# Side-chain changes in a nanobody against an Arm DNA-binding domain-containing protein

The target was an Arm DNA-binding domain-containing protein from Flavobacteriaceae.

Target sequence: MKTNQTFTVIFFTRKSRSVQNLLSIYVRITILGKRAEISLKRKIDAGQWDCIKGRGKGRSEEIRNLNAYLDQVQAKLLQCHSQLVHEDKIVSSNAIKTRFLGEDEVSRTLMDLELATKNGTKS

Starting nanobody, numbered sequentially along the chain: QLQLVESGGGLVQAGGSMRLSCAASGSISGSIIGWHRQAPGKQRELVAAINDDKTSYDDSVKGRFTISRDNTKNTVYLQMNSLKVEDTAVYYCAREPWDYGGGFYWGQGTQVTVSS

The predicted pose of the binder on its target:
Amino acid sequence: MKTNQTFTVIFFTRKSRSVQNLLSIYVRITILGKRAEISLKRKIDAGQWDCIKGRGKGRSEEIRNLNAYLDQVQAKLLQCHSQLVHEDKIVSSNAIKTRFLGEDEVSRTLMDLELATKNGTKS
Amino acid sequence: QLQLVESGGGLVQAGGSMRLSCAASGSISGSIIGWHRQAPGKQRELVAAINDDKTSYDDSVKGRFTISRDNTKNTVYLQMNSLKVEDTAVYYCAREPWDYGGGFYWGQGTQVTVSS
């Protein structure tokens, strides 16, 4: 029996409902036909987006920086997937989203410790 | 959640000016925030909107209204000049949601009345 665990990461955009010619950038995680979507809280001019590649067009430093960020997001999502598999946890699109956003128990614990260290050092 | 509080409305004579303020309870950096208005008996309509880099205006207010923001105060402004009686409405500040398909985050509104 073939394991049909398909994990895909696609960047896409939606038009702003308020500002003309402005796109908001999202990532979609799909596992076994189940989707989770994350706002990347990044914007791009509609003329600068390549919807086929899911990347910004051109060679400007601004576009290069955006595309490097999107590459980093994709790499981190793949890493979150691998971590969940290694931990023998349920690997769902929502679980990957939760890990990526730092909202699961492991990520919250590390973040809480870091905040406590900073507050203790500065107070 | 993010709260938006409008202020600056009131009564003004036609041809006059007024500035509305929209104070946010948290950071507005990266947000898309707009001013909408609802006249009596009409549907709410977008008037002007701003993100970090761009502005957009309804044709009925171009050249008369200017939207701006101050990220250090988490505040968006609407400067309204050359006011007309037709500008009379409740003005609402709203933030476009991060999630696709989500609802806008609305303030309580401030009344603007333009007398002839």

All structures and binding outcomes described here were computed, and none was measured in an assay.

## 1. G30->D

Under G30->D, in CDR1, the interface was predicted to become stronger. The backbone hydrogen bond to target K43 persisted, and binder S56 gained one to the backbone of target Q20. An acidic group may suit this lysine-rich surface, although D30 formed no salt bridge. This variant became the reference, the design on which further changes were made and judged.

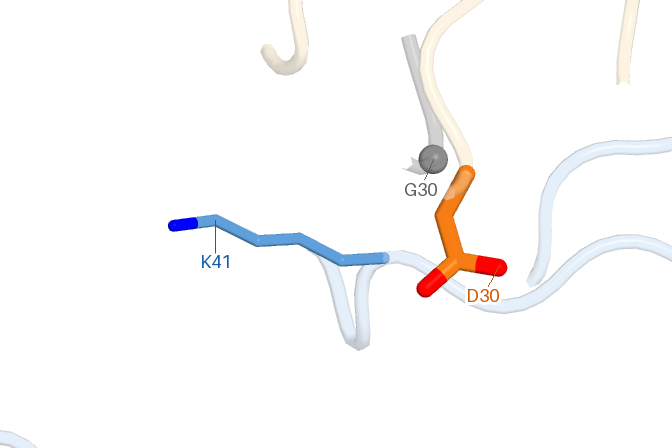
G30->D beside target K41, with the old residue in gray, the new one in orange and the target in blue. Dashes in these pictures mark polar contacts in a single prediction; only those that persist from model to model count as bonds in the text.

## 2. K54->A

The K54->A variant looked like a worse binder than the reference in the prediction. This CDR2 lysine had rested against target V19 and L22 and formed a salt bridge with target D45. Alanine, short and uncharged, only grazed V19, and binder S56 lost its bond to target Q20. K54 was retained.

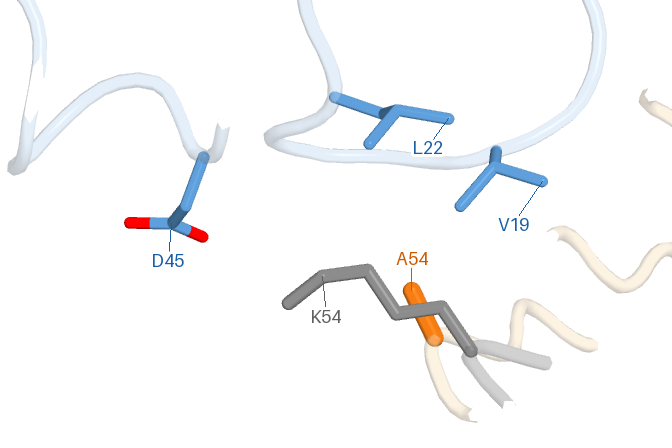
K54->A with target V19, L22 and D45.

## 3. Y100->Q

When Y100->Q was introduced in CDR3, the modelled complex was weaker. Tyrosine had lain against target F12, R14 and Y26, hydrogen bonding to target E37 and, through its backbone, to Y26. Glutamine kept only the R14 contact, suggesting that a flexible amide could not replace the broad ring. The change was dropped.

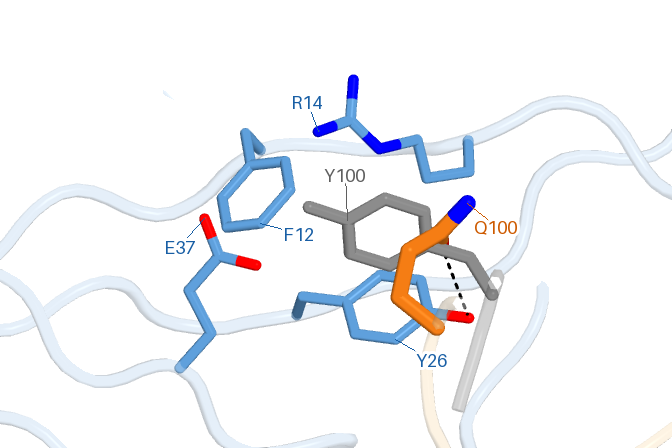
Y100->Q among target F12, R14, Y26 and E37.

## 4. I32->W/N51->E

The computed binding call for I32->W/N51->E was a large loss. I32 in CDR1 had contacted target L22 and K43, and N51 in CDR2 had also met L22. The variant could not be placed reliably on the target, and the effects of added bulk and added charge could not be separated. Neither change was kept.

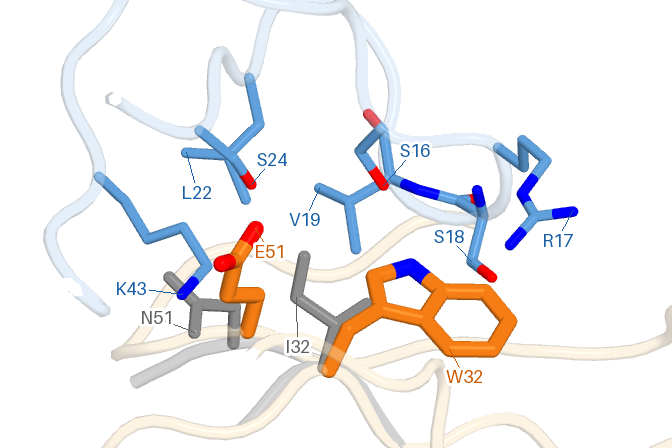
I32->W/N51->E laid onto the reference pose, near target V19, L22 and K43.

## 5. N51->W

Predicted binding after N51->W was about the same. Tryptophan preserved the contact with target L22 and reached target K43, while binder Y100 lost its contact with target F12. The position apparently had room for a large ring but drew no net benefit from it, and the reference stood.

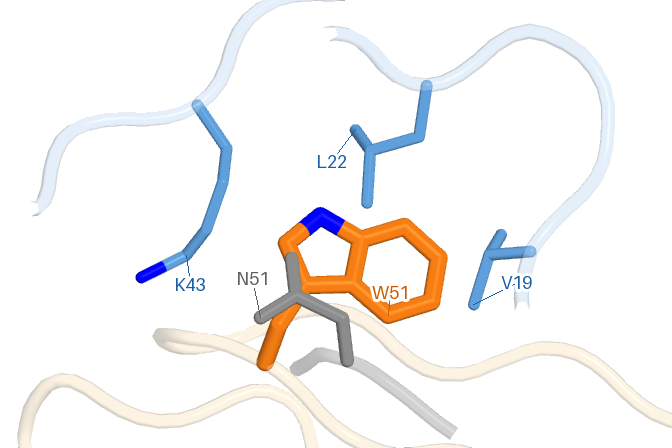
N51->W with target V19, L22 and K43.

## 6. F104->D

F104->D was evaluated next and gave a far looser predicted binder than the reference. The CDR3 phenylalanine had leaned on target R17, whereas the variant had no dependable binding geometry. Although aspartate can pair with arginine, R17 seemed to be better served here by a flat aromatic surface. F104 stayed.

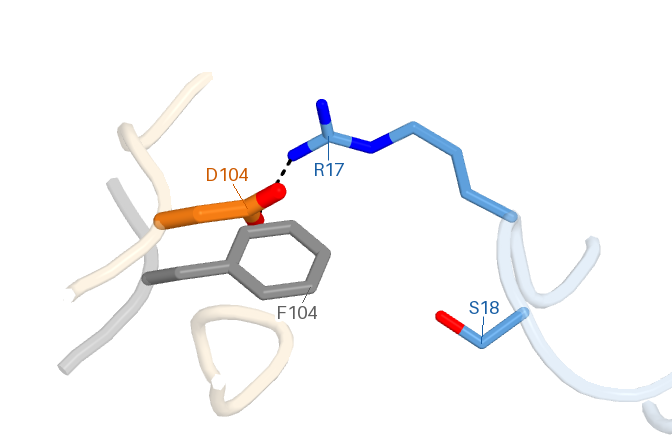
F104->D beside target R17 and S18.

## 7. I32->L

Under I32->L, the modelled interface became much weaker. Isoleucine had fitted against target L22 and K43, but with leucine the binder's placement was uncertain. The two residues share size and hydrophobicity, so the loss pointed to shape, perhaps the branch that isoleucine carries next to the backbone. The change was discarded.

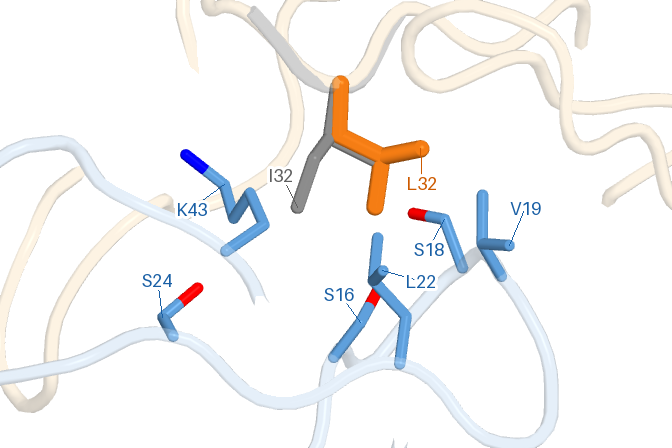
I32->L superimposed on the reference pose, with target S18, L22 and K43.

## 8. N51->S

The N51->S variant looked like a better binder than the reference when modelled. Asparagine had pressed against target L22, while serine only brushed target V19, L22 and K43. Binder K54 also lost its packing with L22, so the contacts did not explain the gain. The variant became the new reference.

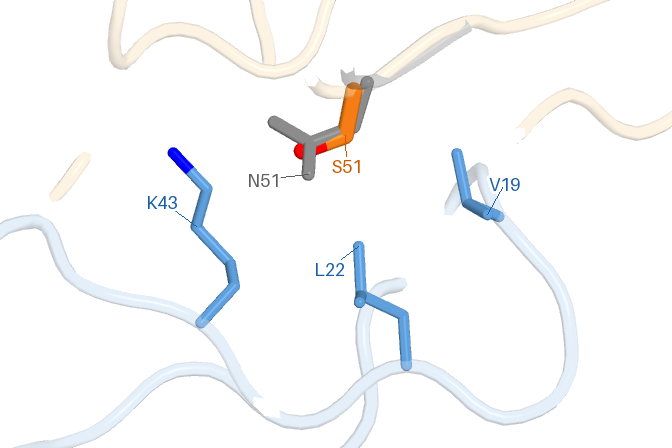
N51->S near target V19, L22 and K43.

## 9. E96->R/P97->A

When E96->R/P97->A was introduced in CDR3, the predicted complex was far weaker. E96 had hydrogen bonded to target S16 and S18 and to the backbone of target R17 and S18, with P97 resting on R17. No reliable arrangement emerged for the variant. Arginine would plausibly disrupt those bonds and repel R17, but the loss of proline may also have contributed. Both changes were rejected.

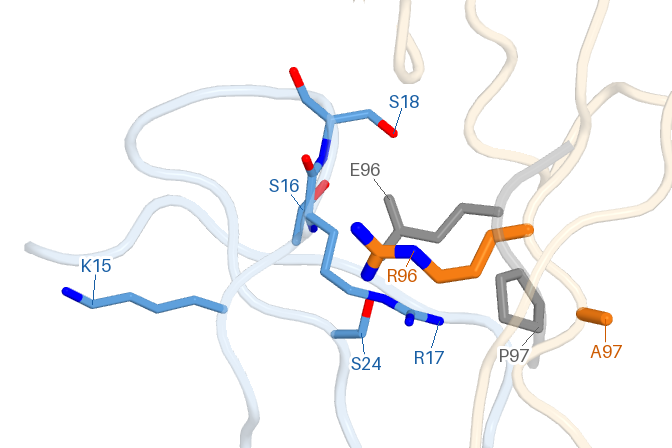
E96->R/P97->A laid onto the reference pose, beside target S16, R17 and S18.

## 10. E96->Q

The computed call for E96->Q was a large loss of binding. Glutamate had nestled against the target loop from S16 to S18, and the glutamine variant could not be positioned with confidence. Because glutamine is nearly the same size, the loop probably needed a charged carboxylate to accept its hydrogen bonds. E96 was kept.

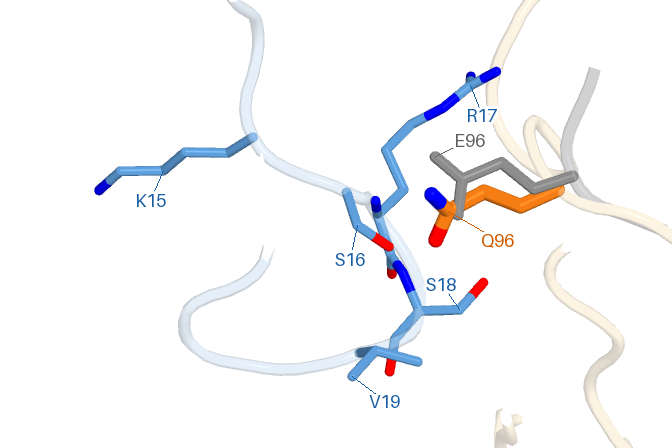
E96->Q overlaid on the reference pose, with target residues K15 through V19.

## 11. D53->V/G102->Q

Binding after D53->V/G102->Q was predicted to be stronger. In CDR2, D53 had made no lasting contact, whereas valine packed against target L22 and K43. In CDR3, Q102 kept the backbone hydrogen bond that glycine had made to target R17.

Binder S51 and K54 gained packing with target K43 and L22, respectively, and binder S56 bonded to the backbone of target S18. K54 lost a bond to the backbone of target N21. Better nonpolar coverage of L22 was a plausible cause, but neither change was tested alone. Both entered the reference.

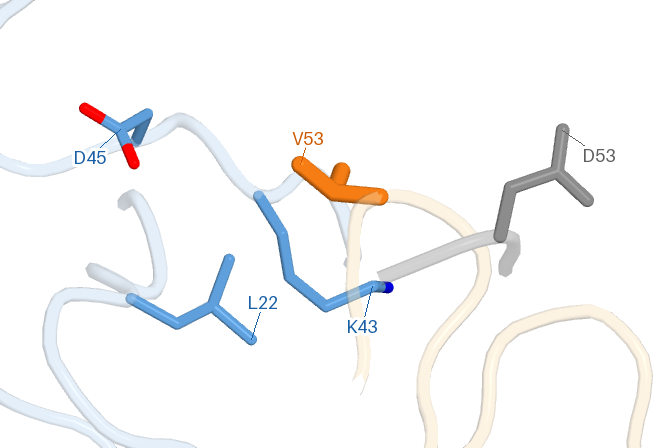
D53->V with target L22, K43 and D45, the earlier binder laid onto the new pose.

## 12. K54->W

Evaluation of K54->W gave a looser predicted binder than the reference. Tryptophan touched target L22 and K43 but gave up target V19 and the salt bridge to target D45. Binder I32 also lost L22, while binder S51 and D52 lost their packing and salt bridge with K43. As with alanine, the missing positive charge probably mattered, and lysine remained.

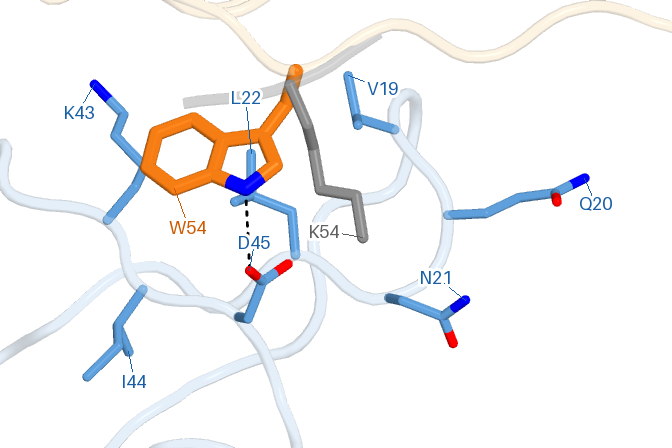
K54->W among target V19, L22, K43 and D45.

## 13. A49->Y/F104->L

The A49->Y/F104->L variant looked like a far worse binder in the computation, with no trustworthy placement on the target. A49 in CDR2 had sat against target S18 and V19, and F104 against target R17. Crowding by tyrosine, removal of the phenylalanine ring, or both could have unsettled the hold on this loop. The reference was unchanged.

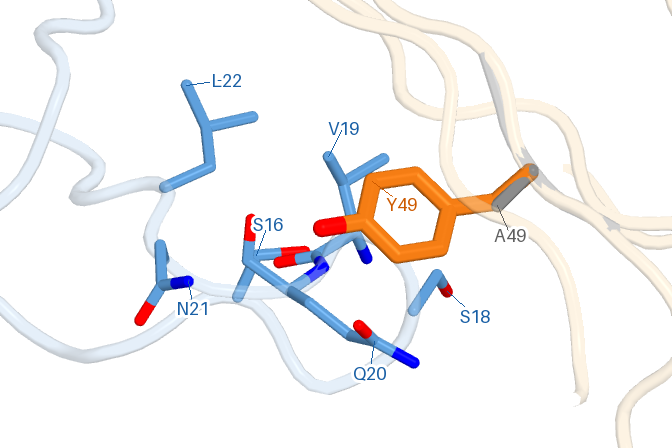
A49->Y laid onto the reference pose, near target S18, V19 and Q20.

## 14. D52->Y

When D52->Y was introduced in CDR2, the modelled complex was about as tight as before. A salt bridge with target K43 gave way to packing against that residue and a hydrogen bond to its backbone, while binder S51 lost its K43 contact. The exchange appeared to balance out, and D52 was retained.

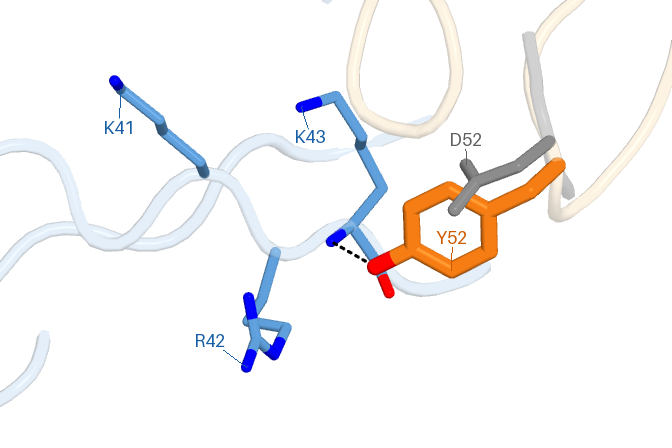
D52->Y beside target K41, R42 and K43.

## 15. I32->P

The predicted binding call for I32->P was a large loss. Proline still met target K43 but no longer reached target L22, and binder D30, S51 and D52 all lost their interactions with K43. Its rigid ring may have distorted CDR1 and shifted neighboring residues. The change was not carried forward.

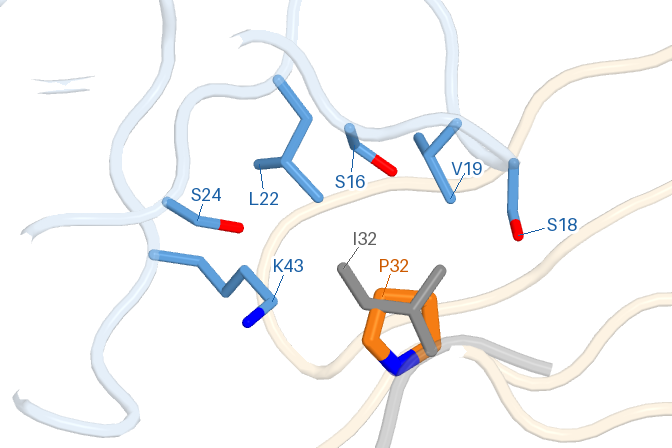
I32->P with target L22, S24 and K43.

## 16. Y57->D/Y100->H

Computed binding after Y57->D/Y100->H was essentially the same. In CDR2, the backbone of Y57 had hydrogen bonded to target Q20, which aspartate scarcely reached. H100 lay against target R14, as tyrosine did in this reference. A smaller aromatic ring may have sufficed, although offsetting effects could not be excluded. Neither change was adopted.

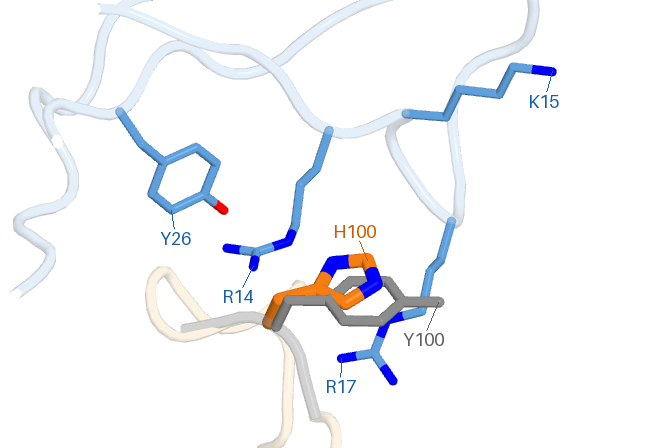
Y100->H near target R14, K15, R17 and Y26.

## 17. I32->Q

With I32->Q, the resulting binder was expected to be far looser than the reference. Glutamine kept the contacts with target L22 and K43, binder E96 gained a salt bridge to target R17, and binder W98 reached K43. These contacts did not account for the loss, which may have reflected the cost of burying a polar amide. I32 stayed.

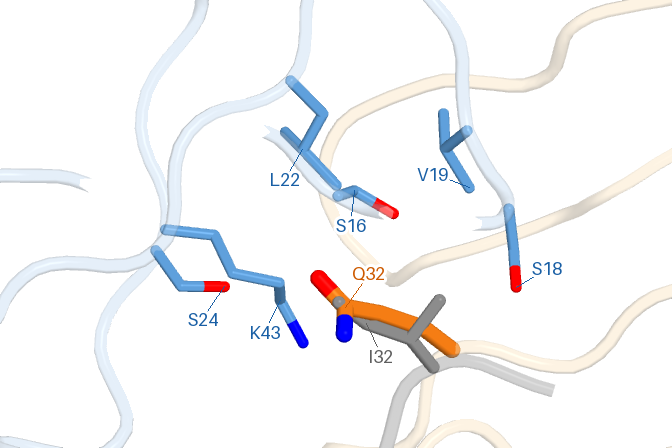
I32->Q among target V19, L22 and K43.

## 18. I32->D/A49->Y

Under I32->D/A49->Y, the predicted interface became much weaker. D32 formed a salt bridge with target K43 but lost target L22, which Y49 now touched along with target S18 and V19. Binder E96 gained a salt bridge to target R17, whereas binder D30 and S51 lost K43 and framework residue L46 lost S18. The new charge pairs apparently could not offset the disrupted fit, and both changes were dropped.

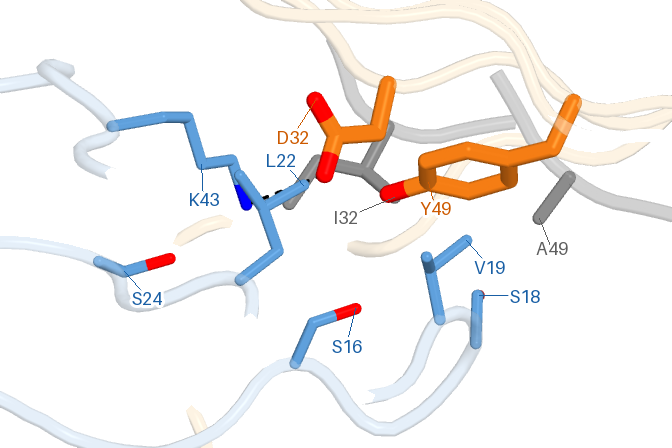
I32->D/A49->Y with target S18, V19, L22 and K43.

## 19. I32->D

The I32->D variant looked like a far worse binder than the reference in the model. Aspartate added a hydrogen bond to target S16 and a salt bridge to target K43, but left target L22. Binder E96 paired with target R17, binder K54 shifted from L22 to target N21, and binder S51 and D52 lost their K43 interactions. This change was thus damaging even without A49->Y, probably because polar contacts could not replace the nonpolar fit of isoleucine. The reference was kept.

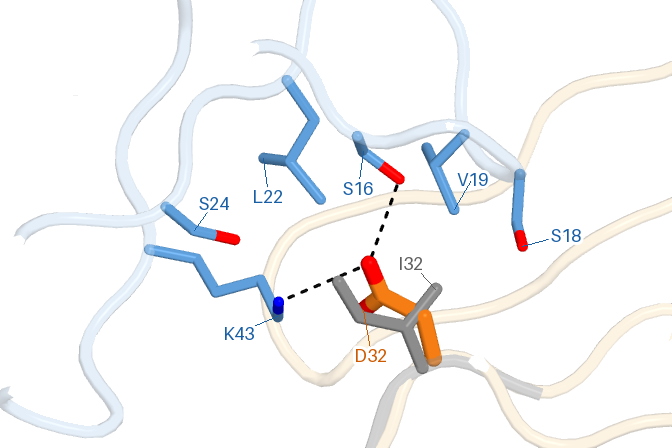
I32->D near target S16, L22 and K43.

## Final design and target preferences

The best design carried G30->D/N51->S/D53->V/G102->Q. It was predicted to bind far better than the starting nanobody, and its interface was modelled with confidence.

Final sequence: QLQLVESGGGLVQAGGSMRLSCAASGSISDSIIGWHRQAPGKQRELVAAISDVKTSYDDSVKGRFTISRDNTKNTVYLQMNSLKVEDTAVYYCAREPWDYGQGFYWGQGTQVTVSS

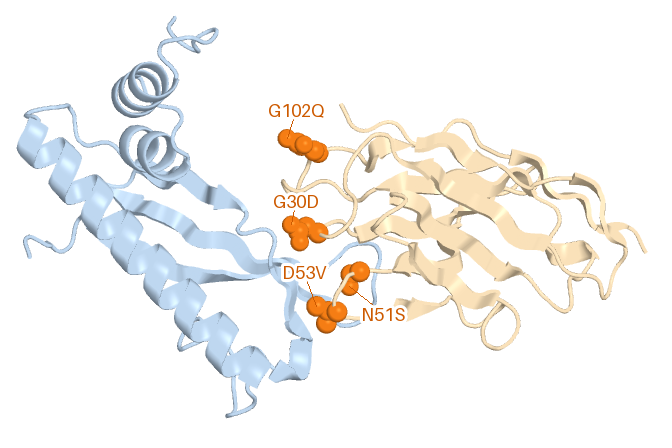
The final complex, with the target in pale blue, the binder in pale orange and side chains that differ from the start as orange spheres.

Around target L22 and K43, the predictions favored isoleucine at binder position 32 and lysine at 54, the latter paired with target D45. Aspartate at 30 and serine at 51 each improved predicted binding, as did valine at 53 together with glutamine at 102. Position 52 accepted either aspartate or tyrosine.

Along the target loop from S16 to S18, the predictions favored glutamate at binder position 96 to accept hydrogen bonds, and phenylalanine at 104 to lie against target R17. An aromatic ring at 100 appeared to suit target R14. A small residue at 49 was the safer choice, although tyrosine was tried there only alongside other changes.

The predictions argued against removing the charge of binder K54 or E96, placing aspartate at 104 or glutamine at 100, and replacing I32 with any of the residues tried, even leucine.